The target is the mRNA interferase RelE/StbE from Bacillaceae, possibly one domain of it: MTSNYRVIIEKKAEKFIKKQDVIRKKQIMKVIEQLQVDPYRVGNVKPVKGSDFETYRYRLGDFRLIYRIHNDELLILVLDIGPRGSIYK

The starting binder is an antibody Fv: VH: QVQLQQSGAELVRPGTSVKVSCKASGYNFTSYSMEWIKQRPGQGLEWIGVILIREGVTNYNEKFRVKATLTADKSSSTAYMQLSSLTSDDSAVYFCARDQFKYWGQGTLVTVSA VL: DIVMTQAAPSVPVTPGESVSISCRSSKSLQSSNGKPNLFWFLQRPGQSPQVLIYRVSNRASGVPDRFSGSGSGTAFTLRISRVEAEDVGVYYCMQSVVFPVTFGSGTRLEIK

A model of the two together, with the target as the first chain:
């Protein structure tokens, strides 16, 4: 099944994902797939304060995934992913 | 009204680089991405890539990942595409487009000739 | 990559007749929450492509209602009722559902 949203993963997030073990990679990609289907119906999400653009934080255990929704263009940009204390803002 | 004004035709030598510009007006430049498309004479359309202007983040068709570099200058509301190591296969008309392909530039002819 | 196929490279038509242009994708474009980002463009000689249809069946602003789009899954159709001389050009389908964005090879509409 194809999704409604195109996904771009920023380089540093891509590098982080590439370094993860197979289990963690699958978990991350499952989250991204859920976002692609409908980013407004995904749990474990809070808006990022101080952003003037639709930016959200998804909780994946001890990891956080930061993403932005370009809704008019049906596009999701994954900005960052990593352990809670290391996330770029 | 939205306008995308591209730079003029380029006649360049093989092995060199060229940079095509796409100047945007009539909208908030950082609020939209910019797509780039190639059309060789008598051939169809090929998508090169997209730049998200606000973030400066790009995504390329793998065919063009080494060939093309997409950038933007927010202060001048201008998007750029640089083509490197030019060959005759790069001779084409290049378009910028935005807003889910609703608005297109007029095209820029690049001719690579020895 | 999703390959978009337009089997007919050209279609001759008599003015006033209707025509259909077909487009097939190598992979289903079906969307879980609506119509996929499947577009139809017209490129007239010497011009940039112009969007006619977006999301399978929605006409772009200013496009006459004699243009209509339909389809789902892997098969999509552009229908042009009562073809006029100004409709001459090359028609492209395009998907913007997954990267890379891909276009069909084009179908030239020729008035006879």
């Amino acid at each position: 099944m194809t999704s409604n949203y195109r996904v771009i993963i920023e380089k540093k997030a891509e590098k982080f994902i590439k370094k993860q073990d197979v289990i963690r990679k699958k978990q991350i990609m499952k989250v991204i797939e859920q976002l692609q289907v409908d980013p407004y119906r995904v749990g474990n999400v809070k808006p990022v304060k101080g952003s003037d653009f639709e930016t959200y934080r998804y909780r994946l255990g001890d990891f956080r995934l930061i993403y932005r929704i370009h809704n008019d263009e049906l596009l999701i940009l994954v900005l960052d992913i990593g352990p809670r204390g290391s996330i770029y803002k | 009204q939205v306008q995308l004004q591209q730079s003029g035709a380029e006649l360049v030598r093989p092995g060199t680089s060229v940079k095509v510009s796409c100047k945007a007006s009539g909208y908030n430049f950082t609020s939209y991405s910019m797509e780039w498309i190639k059309q060789r004479p008598g051939q169809g359309l090929e998508w090169i890539g997209v730049i998200l202007i606000r973030e400066g983040v790009t995504n390329y068709n793998e065919k063009f990942r080494v060939k093309a570099t997409l950038t933007a200058d927010k202060s001048s509301s201008t998007a750029y595409m640089q083509l490197s190591s030019l060959t005759s296969d790069d001779s084409a008309v290049y378009f910028c487009a935005r807003d889910q392909f609703k608005y297109w530039g007029q095209g820029t002819l690049v001719t690579v000739s020895a | 990559d999703i390959v978009m196929t337009q089997a007919a490279p050209s279609v001759p038509v008599t003015p006033g007749e209707s025509v259909s242009i077909s487009c097939r994708s190598s992979k289903s474009l079906q969307s879980s929450n609506g119509k996929p980002n499947l577009f139809w463009f017209l490129q007239r000689p010497g011009q940039s492509p112009q969007v006619l249809i977006y999301r399978v069946s929605n006409r772009a602003s200013g496009v006459p209602d004699r243009f209509s789009g339909s389809g789902s899954g892997t098969a999509f159709t552009l229908r042009i009722s009562r073809v006029e001389a100004e409709d001459v050009g090359v028609y492209y389908c395009m998907q913007s559902v997954v990267f890379p964005v891909t276009f069909g090879s084009g179908t030239r509409l020729e008035i006879k």

Numbering is sequential along each chain shown. Both the structures and the changes in binding are computational predictions, not experimental observations.

The site centres on the target's strands, where hydrophobic Ile8, Leu75 and Leu77 lie near Arg6, Arg68 and His70. Heavy-chain Leu52 covers the hydrophobic patch, heavy-chain Glu35 and Glu55 pair with target Arg6 and Arg68 respectively, and heavy-chain Ser33 hydrogen-bonds to target Glu73. CDR-L1 meets the target's N-terminal loop. The starting design is the first running best.

Heavy-chain p.Gln100Leu with light-chain p.Phe99Leu is predicted to be on par with the running best. In CDR-H3, leucine rests against target Glu73 as glutamine did. In CDR-L3, the smaller side chain keeps target Arg6 but lets go of Ile8.

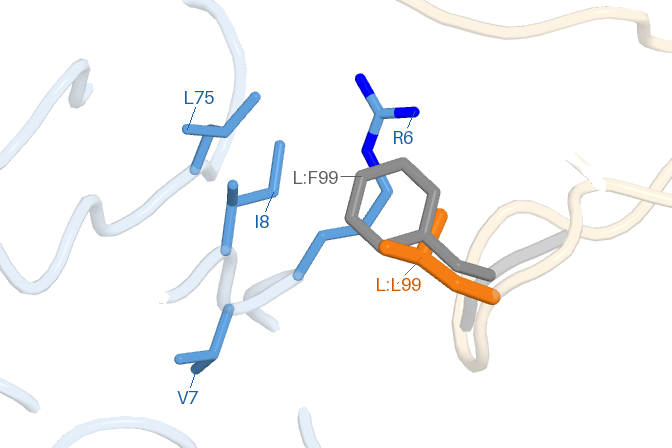
Light-chain p.Phe99Leu, with the old side chain gray, the new one orange, and target Arg6, Val7, Ile8 and Leu75 blue. These views use one predicted model apiece and draw its polar contacts as dashes; the text counts only contacts that most of the models share.

Against the target, heavy-chain p.Tyr32Asn makes for an essentially unchanged binder in the prediction. Either side chain only grazes target Glu73, so the ring of this CDR-H1 residue probably contributes little.

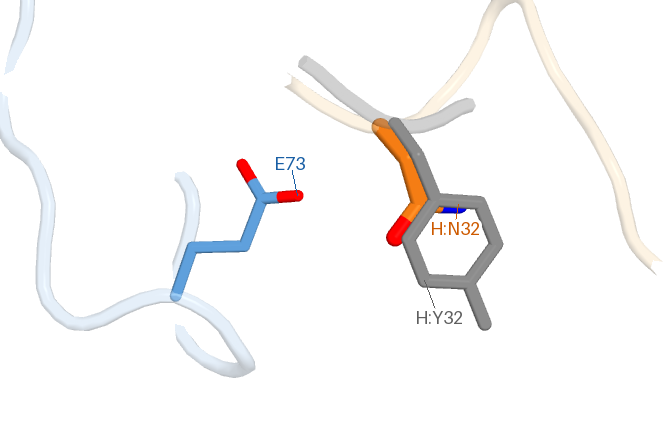
Heavy-chain p.Tyr32Asn beside target Glu73.

Combining heavy-chain p.Arg54Lys and light-chain p.Gln30Leu gives parity in predicted affinity. The CDR-H2 residue trades packing against target Phe53 for a salt bridge with Asp52, while the CDR-L1 residue's backbone hydrogen bond moves from target Thr2 to Asn4. A new charge pair need not mean a net gain.

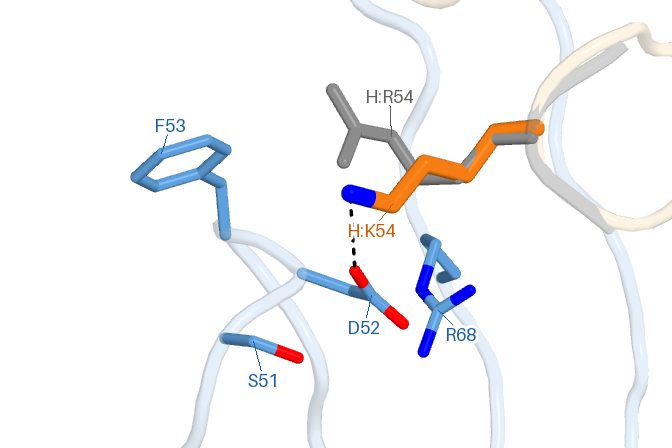
Heavy-chain p.Arg54Lys with target Ser51, Asp52, Phe53 and Arg68.

Should heavy-chain p.Tyr32Trp and p.Val50Phe be made, recognition of the target is expected to deteriorate. Both positions go from marginal contact to packing, tryptophan against target Asp72 and phenylalanine against target Ile8 and Leu75. However, heavy-chain Glu35 loses its salt bridge to target Arg6 and sits near the target's like-charged Glu73, which may outweigh the added packing.

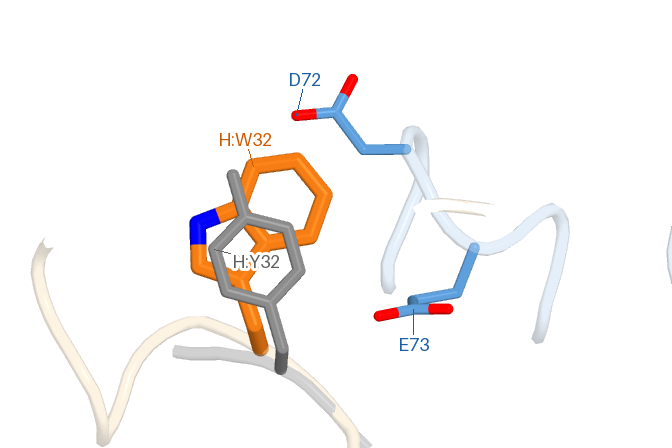
Heavy-chain p.Tyr32Trp with target Asp72 and Glu73.

Against the running best, the mutant carrying heavy-chain p.Gln100Arg and light-chain p.Val97Glu ties on predicted affinity. The longer arginine touches target Leu74 as well as Glu73, and glutamate hydrogen-bonds to target Asn4 where valine made only glancing contacts. The cost of desolvating two charges may cancel these additions.

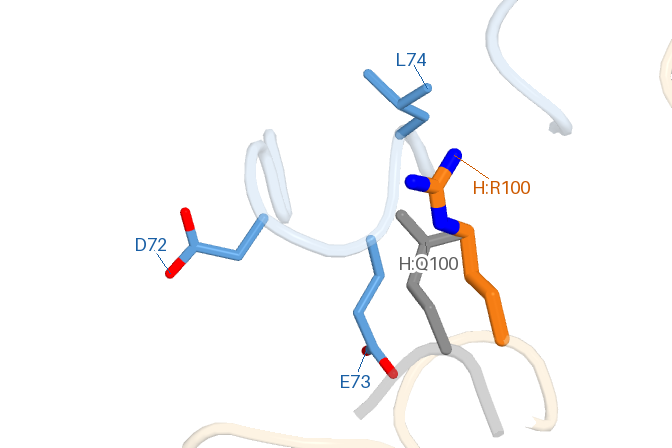
Heavy-chain p.Gln100Arg with target Asp72, Glu73 and Leu74.

With heavy-chain p.Ser33Tyr and light-chain p.Phe99Trp, the binder is predicted to be far poorer than the running best. No reliable pose emerges, so the new contacts are unknown. Serine hydrogen-bonded to target Glu73 and phenylalanine lay against target Arg6 and Ile8, and either spot may lack room for more bulk.

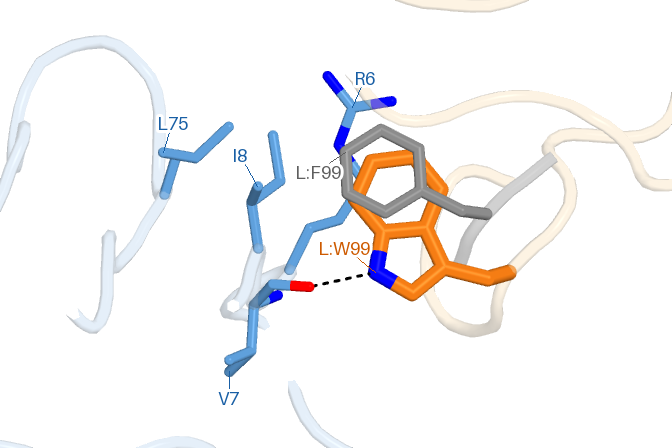
Light-chain p.Phe99Trp with target Arg6, Val7, Ile8 and Leu75.

Light-chain p.Gln30Leu and p.Ser32Asn together make for a better binder, as computed. Leucine gives up glutamine's backbone hydrogen bond to target Thr2 and finds no lasting partner. Where serine touched target Met1, asparagine packs against target Val37 and hydrogen-bonds to its backbone. A helix may offer a firmer hold than a chain terminus, though neither substitution is tested alone. Both enter the running best.

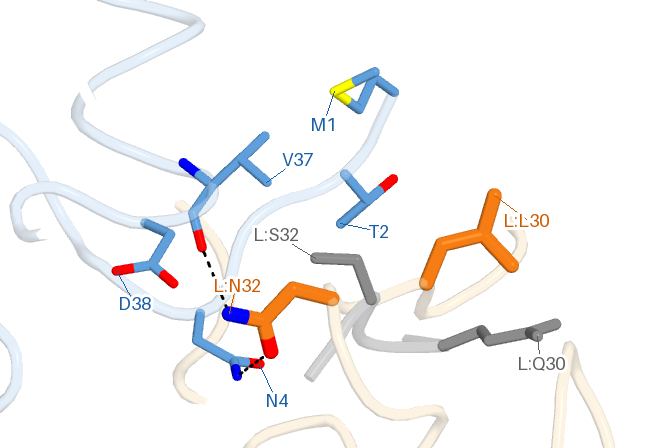
Light-chain p.Ser32Asn and p.Gln30Leu with target Met1, Thr2, Asn4, Val37 and Asp38.

Heavy-chain p.Leu52Tyr with light-chain p.Leu30Ile brings a large loss of predicted affinity, and the complex cannot be modelled with confidence. The heavy-chain leucine covered target Ile8, Leu75 and Leu77, whereas the light-chain one had no stable contact. Tyrosine may fit that patch badly, but the two effects cannot be separated.

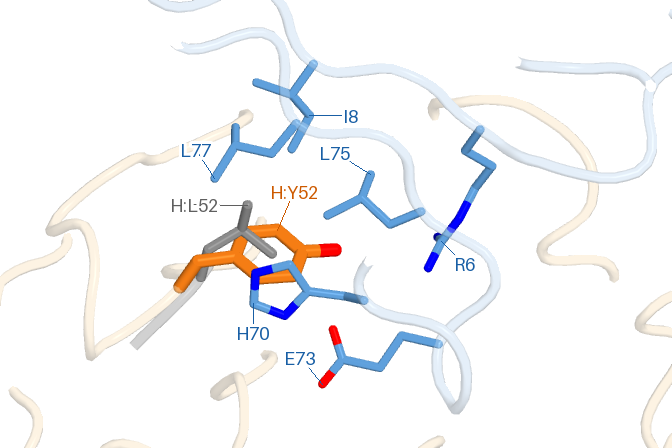
Heavy-chain p.Leu52Tyr with target residues including Ile8, His70, Leu75 and Leu77.

Modelled on the target, the mutant with heavy-chain p.Gln100Phe and light-chain p.Leu30Asp seems a weaker binder. Phenylalanine adds target Leu74 to the Glu73 contact, and aspartate, like leucine, has no steady partner. The loss may arise elsewhere: light-chain Asn32 drops its hydrogen bond to target Val37, and light-chain Val101 leaves target Arg6.

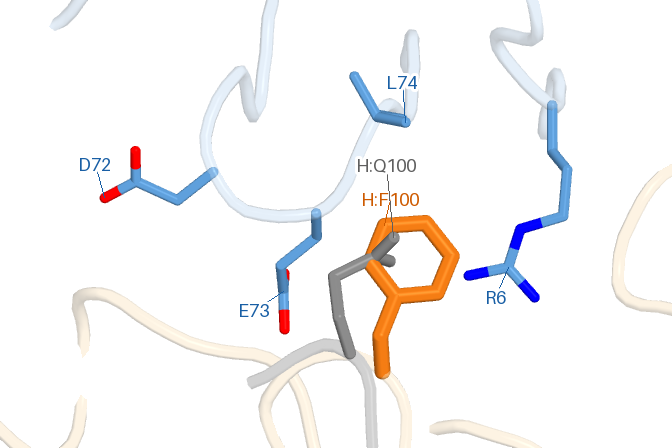
Heavy-chain p.Gln100Phe with target Arg6, Asp72, Glu73 and Leu74.

If heavy-chain p.Ser33Ala and p.Glu55Asp are made, recognition is predicted to worsen. Alanine keeps the backbone hydrogen bond to target Glu73 but has no hydroxyl for the second bond. The shorter aspartate still engages target Arg68 and His70, but lies against Phe53 instead of Leu77. Either change could be responsible.

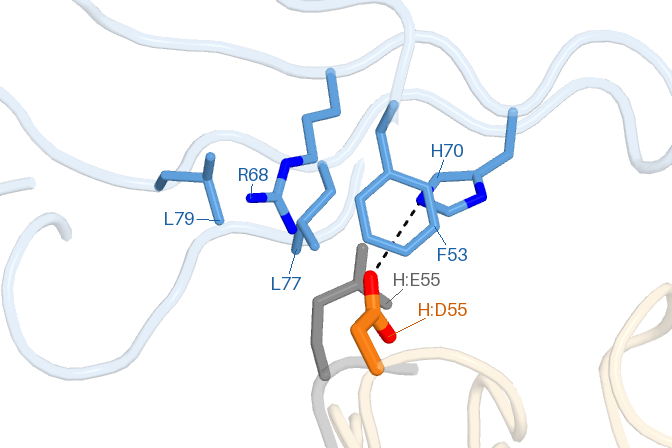
Heavy-chain p.Glu55Asp with target Phe53, Arg68, His70, Leu77 and Leu79.

The mutant pairing heavy-chain p.Glu35Gln and p.Thr58Trp loses to the running best on computed affinity. Neutral glutamine cannot keep the salt bridge with target Arg6, while tryptophan, like threonine, merely brushes target Ile8. The missing charge pair is a plausible cause, though it is not isolated.

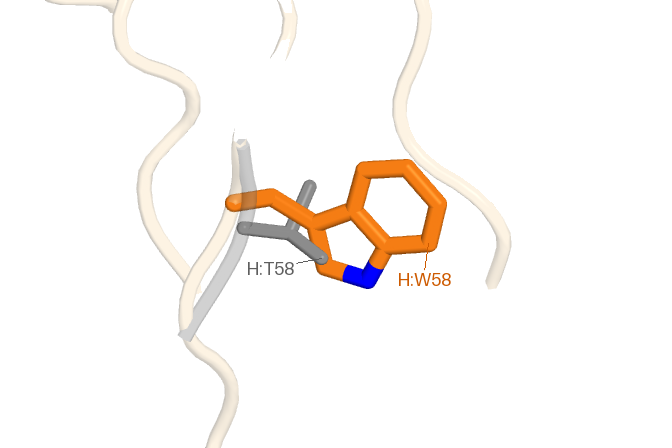
Heavy-chain p.Thr58Trp, with no target residue near enough to draw.

Heavy-chain p.Tyr32Trp plus light-chain p.Asn37Phe is expected to bind about as well as the running best. Tryptophan extends tyrosine's contact with target Glu73 to Asp72. Phenylalanine exchanges a hydrogen bond to the target's Asn4 backbone for packing against Arg6 and Leu74. Heavy-chain Gln100 and light-chain Val101 lose packing, perhaps offsetting the gains.

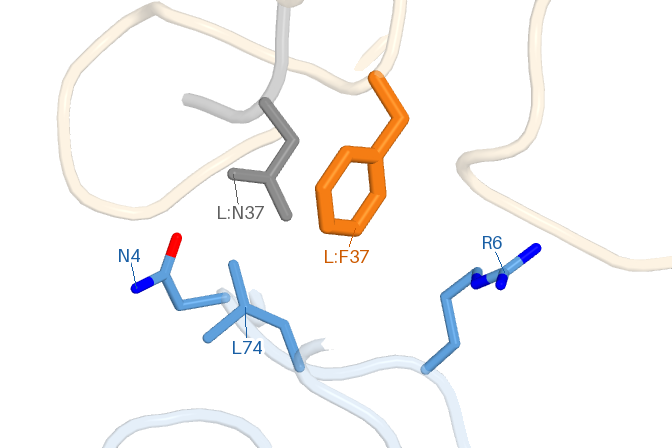
Light-chain p.Asn37Phe with target Asn4, Arg6 and Leu74.

Heavy-chain p.Val57Pro and light-chain p.Val101Phe make for a much worse binder in the prediction, with no trustworthy pose. The heavy-chain valine touched target Glu10 and Leu77, and the light-chain valine target Arg6. Proline might distort CDR-H2, or phenylalanine might crowd the arginine.

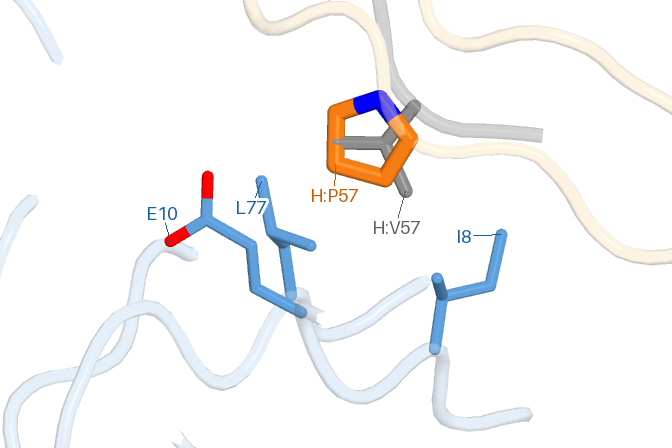
Heavy-chain p.Val57Pro with target Ile8, Glu10 and Leu77.

For heavy-chain p.Asn59Ile with light-chain p.Pro36Met, predicted affinity falls steeply. Asparagine rested on target Ile8 and proline scarcely reached target Asn4. Without a dependable pose, contacts cannot explain the drop, although removing proline might loosen CDR-L1.

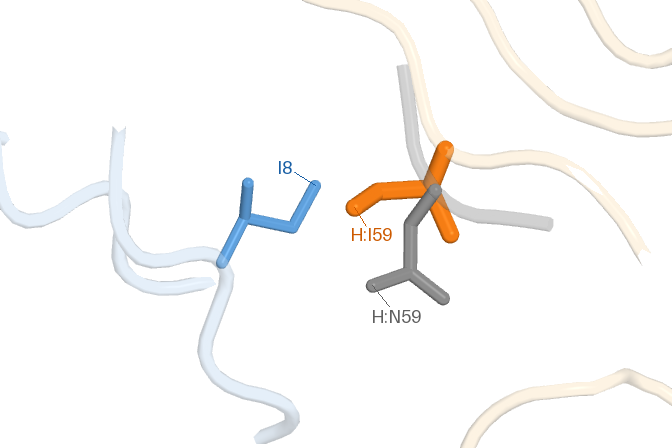
Heavy-chain p.Asn59Ile beside target Ile8.

The light-chain p.Ser96Leu mutant, modelled in complex, appears to be a stronger binder. Serine hardly meets target Arg6 in the running best, whereas leucine packs against it, plausibly using the arginine's aliphatic stem. Light-chain Val101 loses that contact, but heavy-chain Glu55 gains packing with target Arg68, and heavy-chain Gln100 hydrogen-bonds to the target's Asp72 backbone. This single substitution is carried forward.

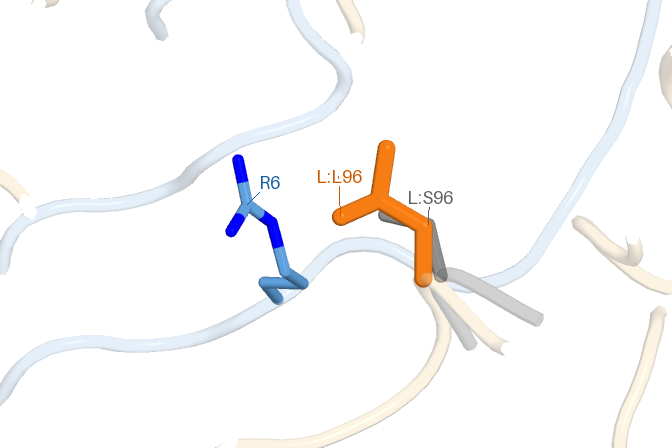
Light-chain p.Ser96Leu beside target Arg6.

Should heavy-chain p.Leu52Gly and light-chain p.Ser31Gly be made, recognition is expected to deteriorate sharply. The heavy-chain glycine abandons target Ile8, Leu75 and Leu77, while the light-chain position remains at the fringe, near target Asn4. Uncovering the hydrophobic patch is the likelier explanation, even though heavy-chain Val57 now reaches target Ile8.

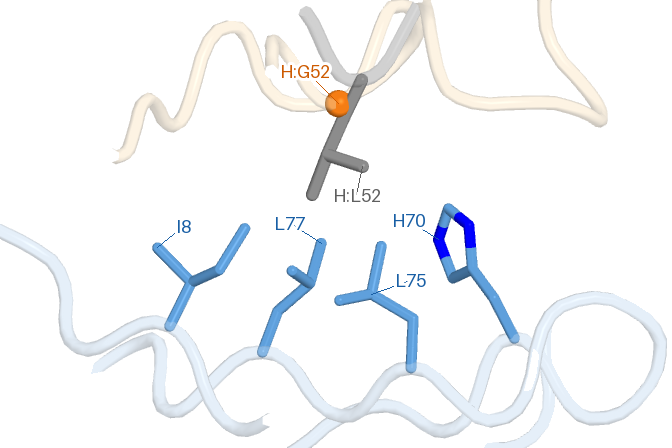
Heavy-chain p.Leu52Gly with target Ile8, His70, Leu75 and Leu77.

Against the running best, heavy-chain p.Leu52Glu alone loses on predicted affinity. Glutamate hydrogen-bonds to target His70 and keeps Leu77, but releases Ile8 and Leu75. Heavy-chain Glu55 loses its own bond to target His70, and heavy-chain Arg54 pairs with target Asp52 while approaching the like-charged Arg68. A carboxylate seems ill suited to this nonpolar patch.

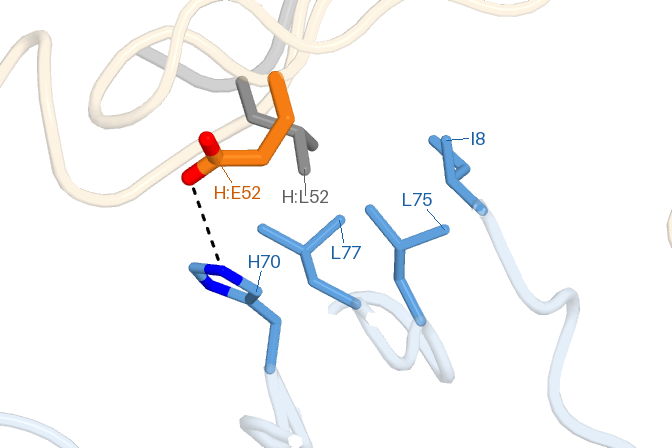
Heavy-chain p.Leu52Glu with target Ile8, His70, Leu75 and Leu77.

With light-chain p.Asn37Gln and p.Phe99Asn, the binder is predicted to be better than the running best. Glutamine hydrogen-bonds to the target's Asn4 backbone, replacing a backbone bond to target Ser3. Asparagine forgoes the ring's contacts with target Val7 and Ile8, but stays against Arg6 and adds a hydrogen bond to it. Light-chain Leu30 and Asn32 also gain contacts with target Gln36 and Asn4 respectively. Better polar pairing may explain the joint gain, and both substitutions are kept.

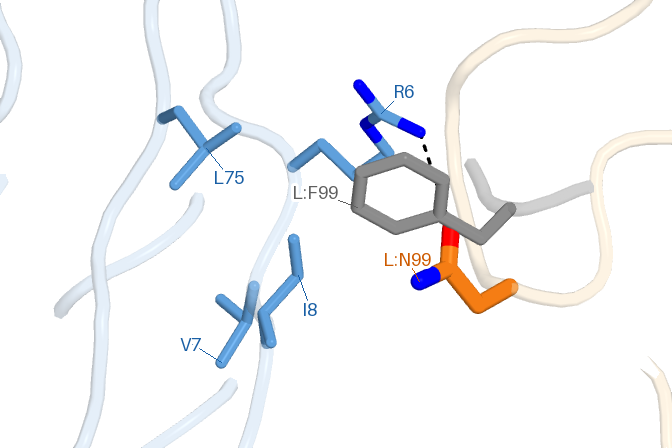
Light-chain p.Phe99Asn with target Arg6, Val7, Ile8 and Leu75.

The best design overall is: VH: QVQLQQSGAELVRPGTSVKVSCKASGYNFTSYSMEWIKQRPGQGLEWIGVILIREGVTNYNEKFRVKATLTADKSSSTAYMQLSSLTSDDSAVYFCARDQFKYWGQGTLVTVSA VL: DIVMTQAAPSVPVTPGESVSISCRSSKSLLSNNGKPQLFWFLQRPGQSPQVLIYRVSNRASGVPDRFSGSGSGTAFTLRISRVEAEDVGVYYCMQLVVNPVTFGSGTRLEIK

It carries light-chain p.Gln30Leu, p.Ser32Asn, p.Asn37Gln, p.Ser96Leu and p.Phe99Asn alongside an unchanged heavy chain. It is predicted to bind far better than the start, through a confidently modelled interface.

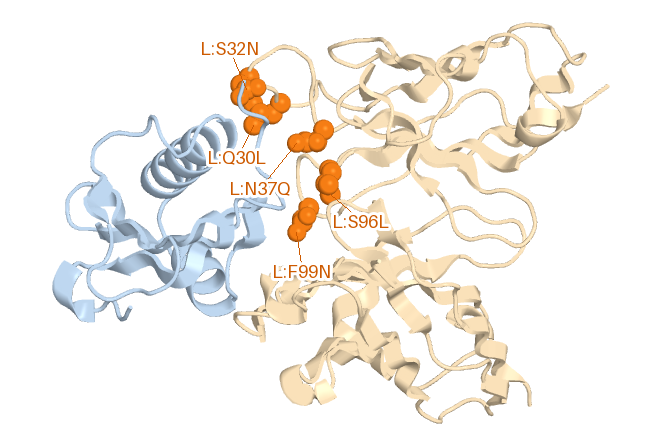
The final complex, with the target pale blue, the binder pale orange and the side chains that differ from the start as orange spheres.

For this target, the predictions favor an aliphatic side chain, leucine, at heavy-chain 52 over target Ile8, Leu75 and Leu77. Around it they favor heavy-chain Glu35 and Glu55 facing target Arg6 and Arg68, and the small hydroxyl of heavy-chain Ser33 at target Glu73. They also favor light-chain Leu96 and Asn99 around target Arg6, light-chain Leu30 against the target's helix, and amides at light-chain 32 and 37 that bond to target backbone. Only the preferences at heavy-chain 52 and light-chain 96 rest on single substitutions, while the others are inferred from pairs.

Heavy-chain 32 and 100 tolerate several side chains without evident benefit. The predictions argue against stripping, charging or enlarging heavy-chain Leu52 and against breaking the salt bridge to target Arg6. With less certainty about which substitution is to blame, they also disfavor larger aromatics at heavy-chain 33 and 50 or light-chain 99 and 101, introducing proline at heavy-chain 57, and replacing heavy-chain Asn59 together with light-chain Pro36.